The target was 30S ribosomal protein S6 from Treponema pectinovorum.

Target sequence: MRKYELMTIFPIEEDKFKTASDAVRAVLAKFGATVDKEESYGDRDLTYVINKNKRGRFLLLTVSANPAKISEIETQLKLTNNLLKWLFVKIEDEKNN

Starting antibody Fv, numbered sequentially along each chain: VH: QVQLQQSGAELVKPGASVKLSCKASGYTDKFTIYQWVKQRPGQGLEWIGEIFDFFAQDNYNQKFKGKATLTVDTSSSTAYMQLSSLTSEDSAVYYCANPRSSEIYWGQGTTLTVSS VL: DVVMTQTPLSLPVSLGDQASISCRSSQSVLSSSGYRYLHWYLQKPGQSPKLLIYKHDQTISGVPDRFSGSGSGTDFTLKISRVEAEDLGVYFCSQELGDPYTFGGGTKLEIK

The two are predicted to dock like this:
Amino acid sequence: MRKYELMTIFPIEEDKFKTASDAVRAVLAKFGATVDKEESYGDRDLTYVINKNKRGRFLLLTVSANPAKISEIETQLKLTNNLLKWLFVKIEDEKNN
Amino acid sequence: QVQLQQSGAELVKPGASVKLSCKASGYTDKFTIYQWVKQRPGQGLEWIGEIFDFFAQDNYNQKFKGKATLTVDTSSSTAYMQLSSLTSEDSAVYYCANPRSSEIYWGQGTTLTVSS
Amino acid sequence: DVVMTQTPLSLPVSLGDQASISCRSSQSVLSSSGYRYLHWYLQKPGQSPKLLIYKHDQTISGVPDRFSGSGSGTDFTLKISRVEAEDLGVYFCSQELGDPYTFGGGTKLEIK
């Protein structure tokens, strides 16, 4: 199990945000990943329109996941409705003191 | 302990360019957002734009396109704003900020003086 | 641009008084998600601004409960139930829905 940061971007409409963010958590759980921390980065304008969205809701997830499962998680995230954009970044222990 | 440290005051001539910096320290997260705000004496606050570390994501106030160029160096956790073709109207205190819904960290500001 | 108009420009008070600051936007700051993207900041002399209220009525962590925000449509109010010396400074509203994001002109809270 390794730690990752997963930035996710959703529509700002509450029903779309709730449905899509719940789907992301379900994908993570399906592959044995746990969400250790969630932090809202708020609603922000996007540099370009994504699926008819001018603004996005940014949610940072700190995730513990099996590195061997990351590719499968990414495949399922690509299929997740109303997940506008996402990025995994691996956390290195030396940067966390 | 999270801090945004801005570069020191600048005195420059009209027509020149200047590059202001904003160094983030004490962050544990890899994703950082830098906003830039201009404050002239007696004229309030103007939002210049924002840039994301690790994303190809930026937003500019249209008024500052062509005047300000925002960049970030991920390896040094430092954001930069270059101001070009300086005039006396560019004399101001410039702030960087890291906006989060639960906490906002602001730099101490950089005073830019453009004088002939 | 969305114009943010604050009143009053200066608000002299005694310690312990209630203070009320008004902010009016030239257009709605209500998003399709139902949130009003109107924020309140305090800038103390020689310091950078600090966020007090997010999305018109959400108090930021560490901000005393004597601060509250309210409003609807285009009219918003920041209230301080009992002014303390640490509350002195200039208060700004801002909007983060219209492009570009804009700030009010400020209200100076000062002791009589």

All structures and binding outcomes here were predicted, and none was checked by experiment.

## Mutant 1

Predicted binding, given heavy-chain F55E/R100V, dropped sharply. In CDR-H2, F55 had rested on target M7, I9, K85 and L87, while R100 in CDR-H3 had salt-bridged target E39 and hydrogen-bonded to Y41. The mutant could not be placed reliably. A charge on a largely nonpolar patch and the loss of an ion pair were both plausible causes.

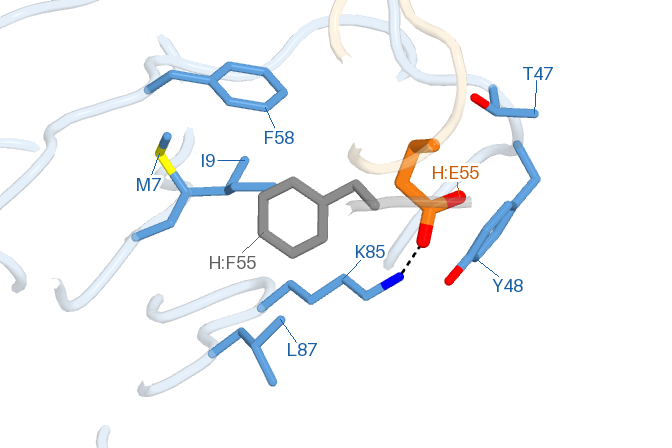
Heavy-chain F55E near target M7, I9, K85 and L87, with the old side chain gray, the new one orange and target residues blue. These views use one predicted model apiece and draw its polar contacts as dashes; a bond that most other predictions lack is treated as absent in the text.

## Mutant 2

Heavy-chain F54Q/A56E with light-chain G98N increased predicted affinity relative to the running best. Heavy-chain position 54 still only grazed target L87, and E56 added faint contact with target Y48 and K85 to that with T47. Light-chain position 98, in CDR-L3, had no lasting contact before or after. The contacts did not explain the gain. All three substitutions were carried forward.

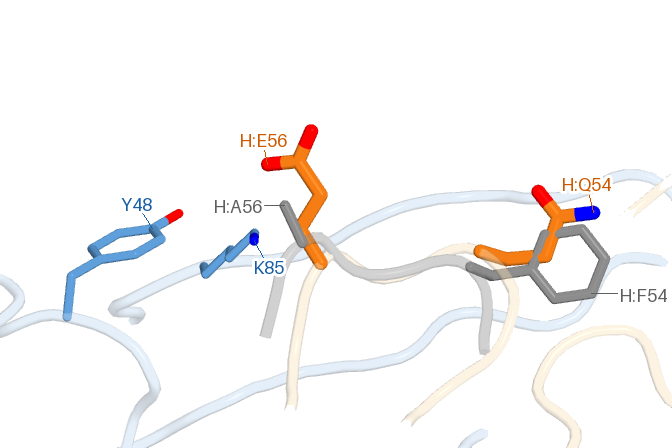
Heavy-chain F54Q/A56E with target Y48 and K85.

## Mutant 3

Once heavy-chain I33D/Q54T was made, the modelled interaction was undermined. Position 33, in CDR-H1, traded packing on target Y41 for a salt bridge with R44, while T54 only brushed target L87 and V89. Heavy-chain F52 also left target F58 for Y41. The new ion pair may not have repaid the lost packing and the cost of stripping water from aspartate.

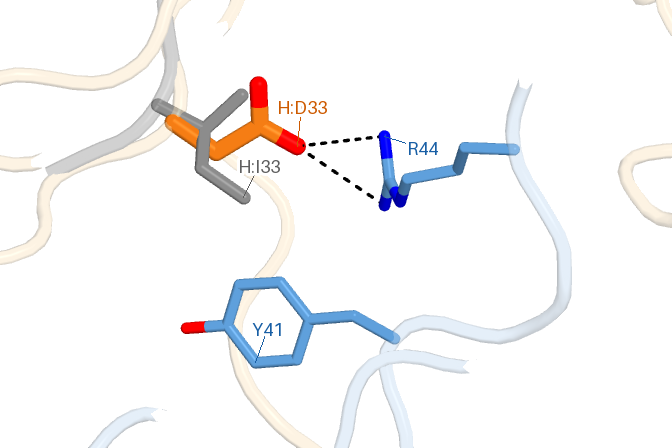
Heavy-chain I33D with target Y41 and R44.

## Mutant 4

Here heavy-chain N59T with light-chain L97I kept predicted binding about steady, and neither was retained. Heavy-chain position 59 loosened its contact with target D45. Light-chain position 97, previously skimming target D43 and R55, settled on S40, Y41 and G42. The pose shifted, and heavy-chain R100 gained a salt bridge to target E5 as heavy-chain K30 lost its backbone hydrogen bond there. Gains and losses apparently cancelled.

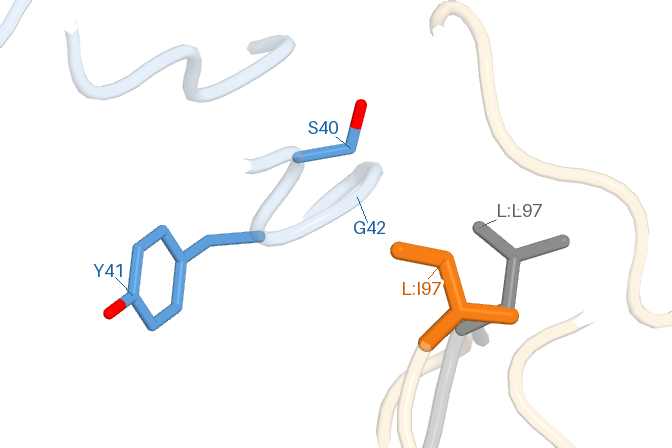
Light-chain L97I with target S40, Y41 and G42, the old binder laid onto the new pose.

## Mutant 5

With heavy-chain F31M/F55Y/Q57H, the binder was predicted to rank far below the running best. In CDR-H1, M31 kept most of the phenylalanine's contacts, reaching target L6 but losing L87. Y55 lost target M7. H57 kept a hydrogen bond to target T47 but lost those to the D45 and T47 backbone, along with packing on F58. Both nonpolar fit and hydrogen bonding seemed to suffer, and no single substitution could be blamed.

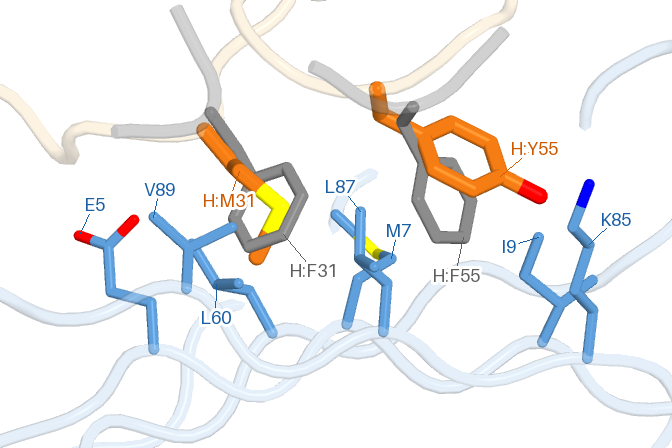
Heavy-chain F31M/F55Y with target M7, I9, L60, L87 and V89.

## Mutant 6

Modelled binding, given heavy-chain F52L/D58I, rose. In CDR-H2, L52 stayed against target F58 and exchanged R44 for Y41. Position 58 kept its hydrogen bond to target T47, which used the binder's backbone and so did not require aspartate. Leucine may have fitted the two aromatic rings better, though removing the charge at 58 could also have helped. Both substitutions joined the running best.

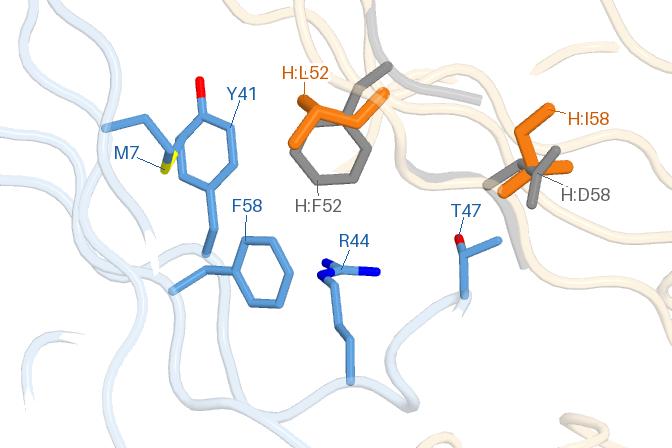
Heavy-chain F52L/D58I with target Y41, R44, T47 and F58.

## Mutant 7

Heavy-chain F31P/S101D greatly decreased computed affinity relative to the running best. F31 had lain against target E5, M7, Y41, L60, L87 and V89, whereas P31 held no stable contact. Proline lacks both the aromatic ring and a backbone NH, and may have distorted the loop, since neighboring K30 lost its hydrogen bond to target E5. D101 gained a salt bridge to target K37 and a backbone hydrogen bond to E39, which serine had only grazed, but brought like charges together there.

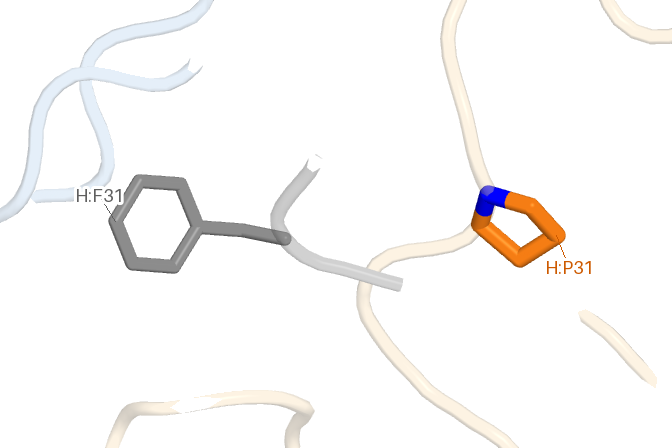
Heavy-chain F31P, the old binder laid onto the new pose, with no target residue close enough to draw.

## Mutant 8

Once heavy-chain F31L/Q57R was made, the predicted interaction was severely weakened. No reliable pose emerged, so the new contacts were unknown. Leucine may have underfilled the broad site of F31, and the longer, charged arginine may have been unable to reproduce the hydrogen bonds from Q57 to the target backbone at D45 and T47.

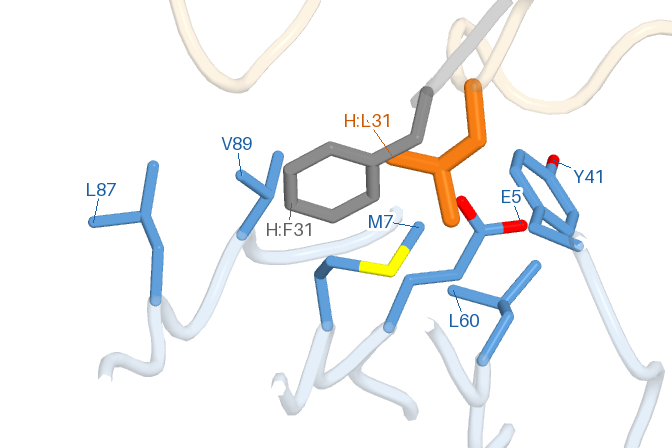
Heavy-chain F31L laid onto the earlier pose, with target M7, Y41, L60, L87 and V89.

## Mutant 9

Here heavy-chain F55L with light-chain D99G raised predicted binding. Heavy-chain L55 kept target M7 and L87 but gave up I9, F58 and K85. Light-chain G99 removed a carboxylate that had pressed against target D45, and light-chain S33 gained a backbone hydrogen bond to target E14. Relief of charge repulsion was a plausible explanation, with leucine preserving enough packing, but the effects were not separated. Both substitutions were carried forward.

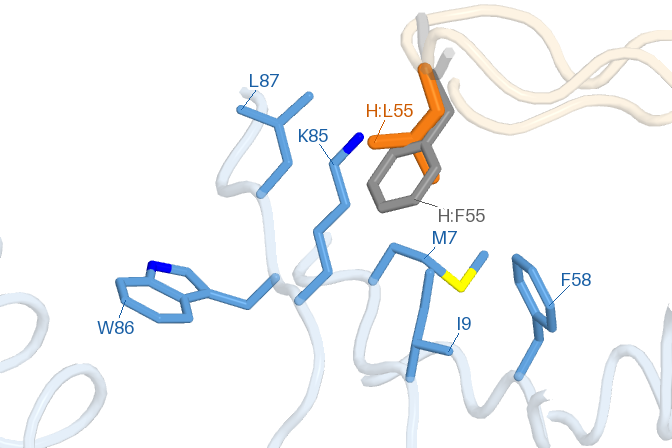
Heavy-chain F55L with target M7, I9, F58, K85 and L87.

## Mutant 10

With heavy-chain F31L/L52R, the binder was expected to rank far below the running best. The pose shifted, and L31 lost target Y41 and L87. R52 also lost target Y41 and, although it hydrogen-bonded to the D45 backbone, placed its positive charge beside target R44. Thinner packing and repulsion probably both contributed.

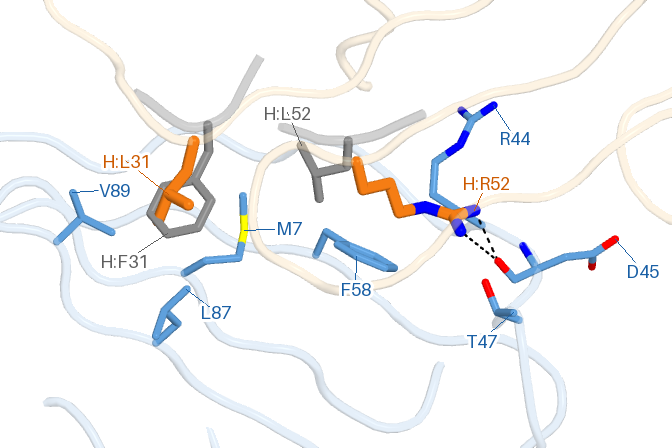
Heavy-chain F31L/L52R with target M7, R44, D45, F58 and L87.

## Mutant 11

Computed binding, given light-chain Y37L/H56A/Q58N, stayed about level. These CDR-L1 and CDR-L2 positions had no persistent target contact in either form, which probably explained their tolerance. Light-chain S33 exchanged its backbone hydrogen bond with target E14 for other hydrogen bonds to E14 and R57. The running best was unchanged.

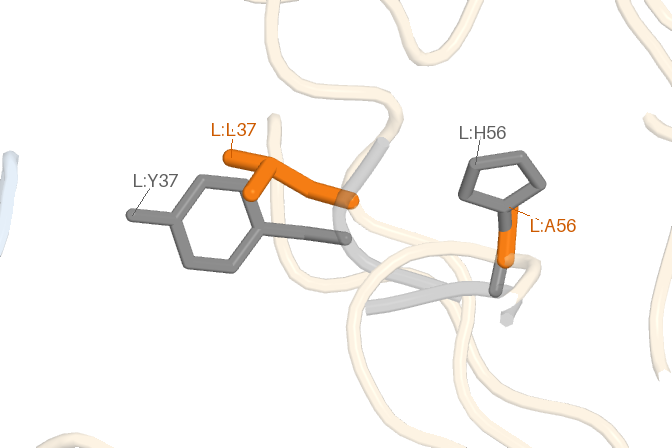
Light-chain Y37L/H56A, with no target residue close enough to draw.

## Mutant 12

Heavy-chain E50S/Q54Y/N59Q decreased predicted affinity by a large margin. The short, neutral S50 lost the salt bridge to target R44. Y54 still lay on target V89, and Q59 preserved the contacts with target D45. Elsewhere, heavy-chain F31 lost packing on target Y41, and heavy-chain Q57 lost its bond to the D45 backbone. The missing salt bridge was the likeliest cause, though it was not tested alone.

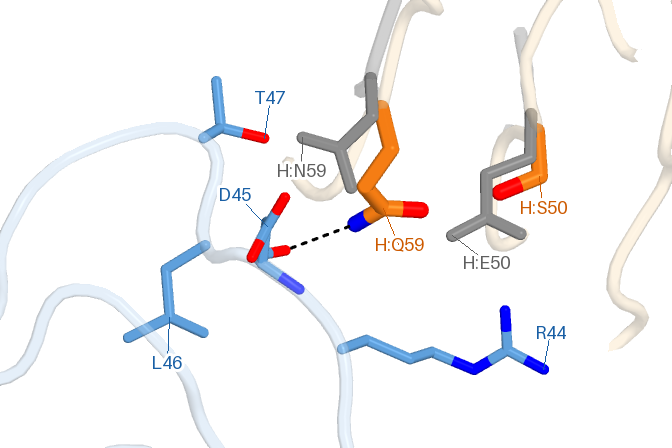
Heavy-chain E50S/N59Q with target R44, D45, L46 and T47.

## Mutant 13

Once heavy-chain L52M and light-chain L97F/G99L were made, the modelled interaction remained much as in the running best. Heavy-chain M52 kept target Y41 and F58 and added M7, while light-chain F97 and L99 gained packing on target R55 and D45, respectively. Heavy-chain F31 and N59 lost packing on target Y41 and D45, perhaps offsetting those additions. The substitutions were not kept.

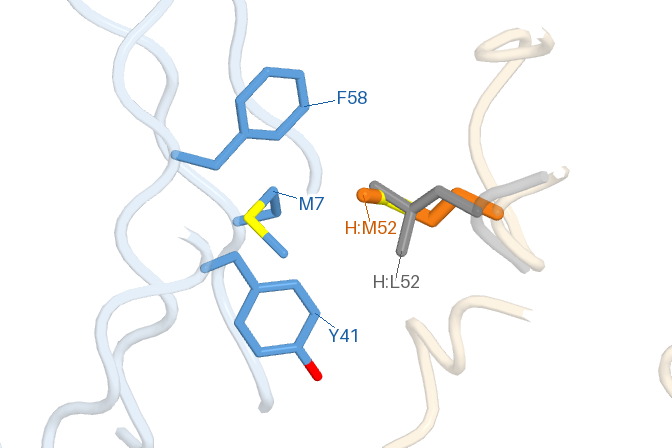
Heavy-chain L52M with target M7, Y41 and F58.

## Mutant 14

Here heavy-chain F31R/E56Q/P99N lowered predicted binding steeply. Of the phenylalanine's partners, R31 retained only target V89, while positions 56 and 99 remained marginal contacts. A new salt bridge from light-chain E96 to target R44 did not rescue the mutant. Arginine's charge was probably ill suited to the largely nonpolar site, even with target E5 at hand.

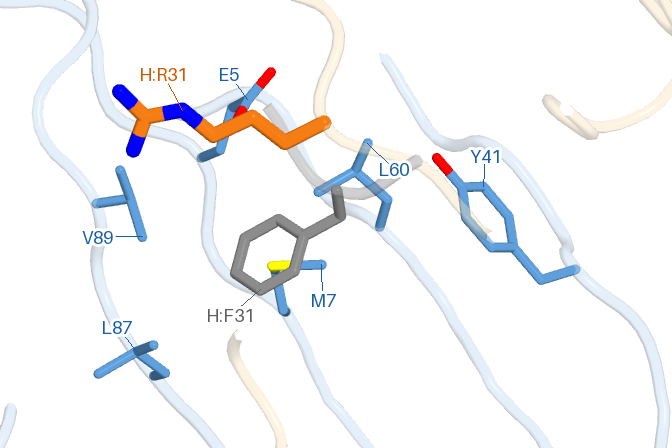
Heavy-chain F31R with target E5, M7, Y41, L60, L87 and V89.

## Mutant 15

With heavy-chain F31M/E56F and light-chain L97P, the binder was predicted to rank below the running best. Heavy-chain M31 kept the backbone hydrogen bonds to target E5 and Y41 and reached L6, but lost packing on Y41, L60 and L87. Heavy-chain F56 gained packing on target T47 and Y48, and light-chain P97 preserved the backbone bond to target R55. Flexible methionine appeared to be an incomplete replacement for a flat ring.

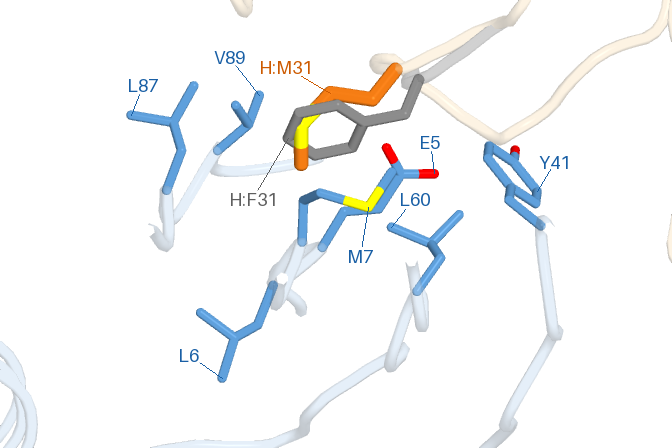
Heavy-chain F31M with target E5, L6, M7, Y41, L60 and L87.

## The final design

The best design was mutant 9, predicted to bind far better than the start and modelled with a confident interface. It carried heavy-chain F52L/F54Q/F55L/A56E/D58I and light-chain G98N/D99G.

Final sequence: VH: QVQLQQSGAELVKPGASVKLSCKASGYTDKFTIYQWVKQRPGQGLEWIGEILDQLEQINYNQKFKGKATLTVDTSSSTAYMQLSSLTSEDSAVYYCANPRSSEIYWGQGTTLTVSS VL: DVVMTQTPLSLPVSLGDQASISCRSSQSVLSSSGYRYLHWYLQKPGQSPKLLIYKHDQTISGVPDRFSGSGSGTDFTLKISRVEAEDLGVYFCSQELNGPYTFGGGTKLEIK

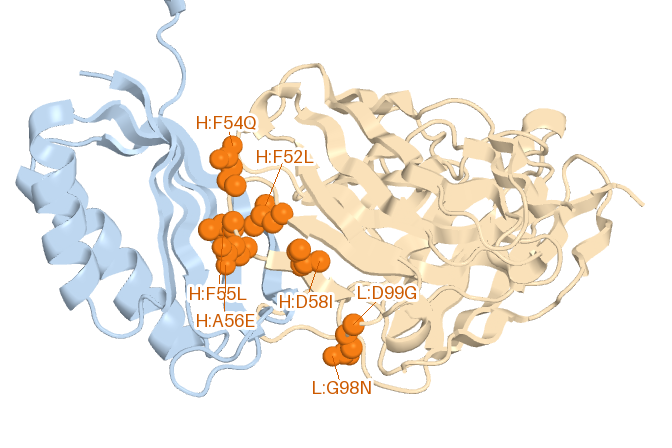
The final complex, with the target pale blue, the binder pale orange and side chains that differ from the start as orange spheres.

## What the predictions favored

The predictions favored an interface carried by heavy-chain CDR-H1 and CDR-H2, with nonpolar side chains against the target's strands. Heavy-chain F31 appeared central, covering target M7, Y41, L60, L87 and V89. Every mutant replacing it with methionine, leucine, proline or arginine fared worse, although each carried other substitutions. Aliphatic residues suited the surrounding heavy-chain positions: I33 on target Y41, L52 on Y41 and F58, and L55 on M7 and L87.

Around that core, the favored heavy chain had an acid at 50 for target R44, a base at 100 for target E39, and glutamine at 57 to hydrogen-bond to the target backbone at D45 and T47. The light chain was more tolerant, and uncharged glycine or leucine at its position 99 suited the approach to target D45.

The predictions argued against removing the ring at heavy-chain 31, placing acids at heavy-chain 33 or 55, putting a positive charge beside target R44, or giving up the salt bridges. Extra contacts elsewhere did not make up for a disturbed core.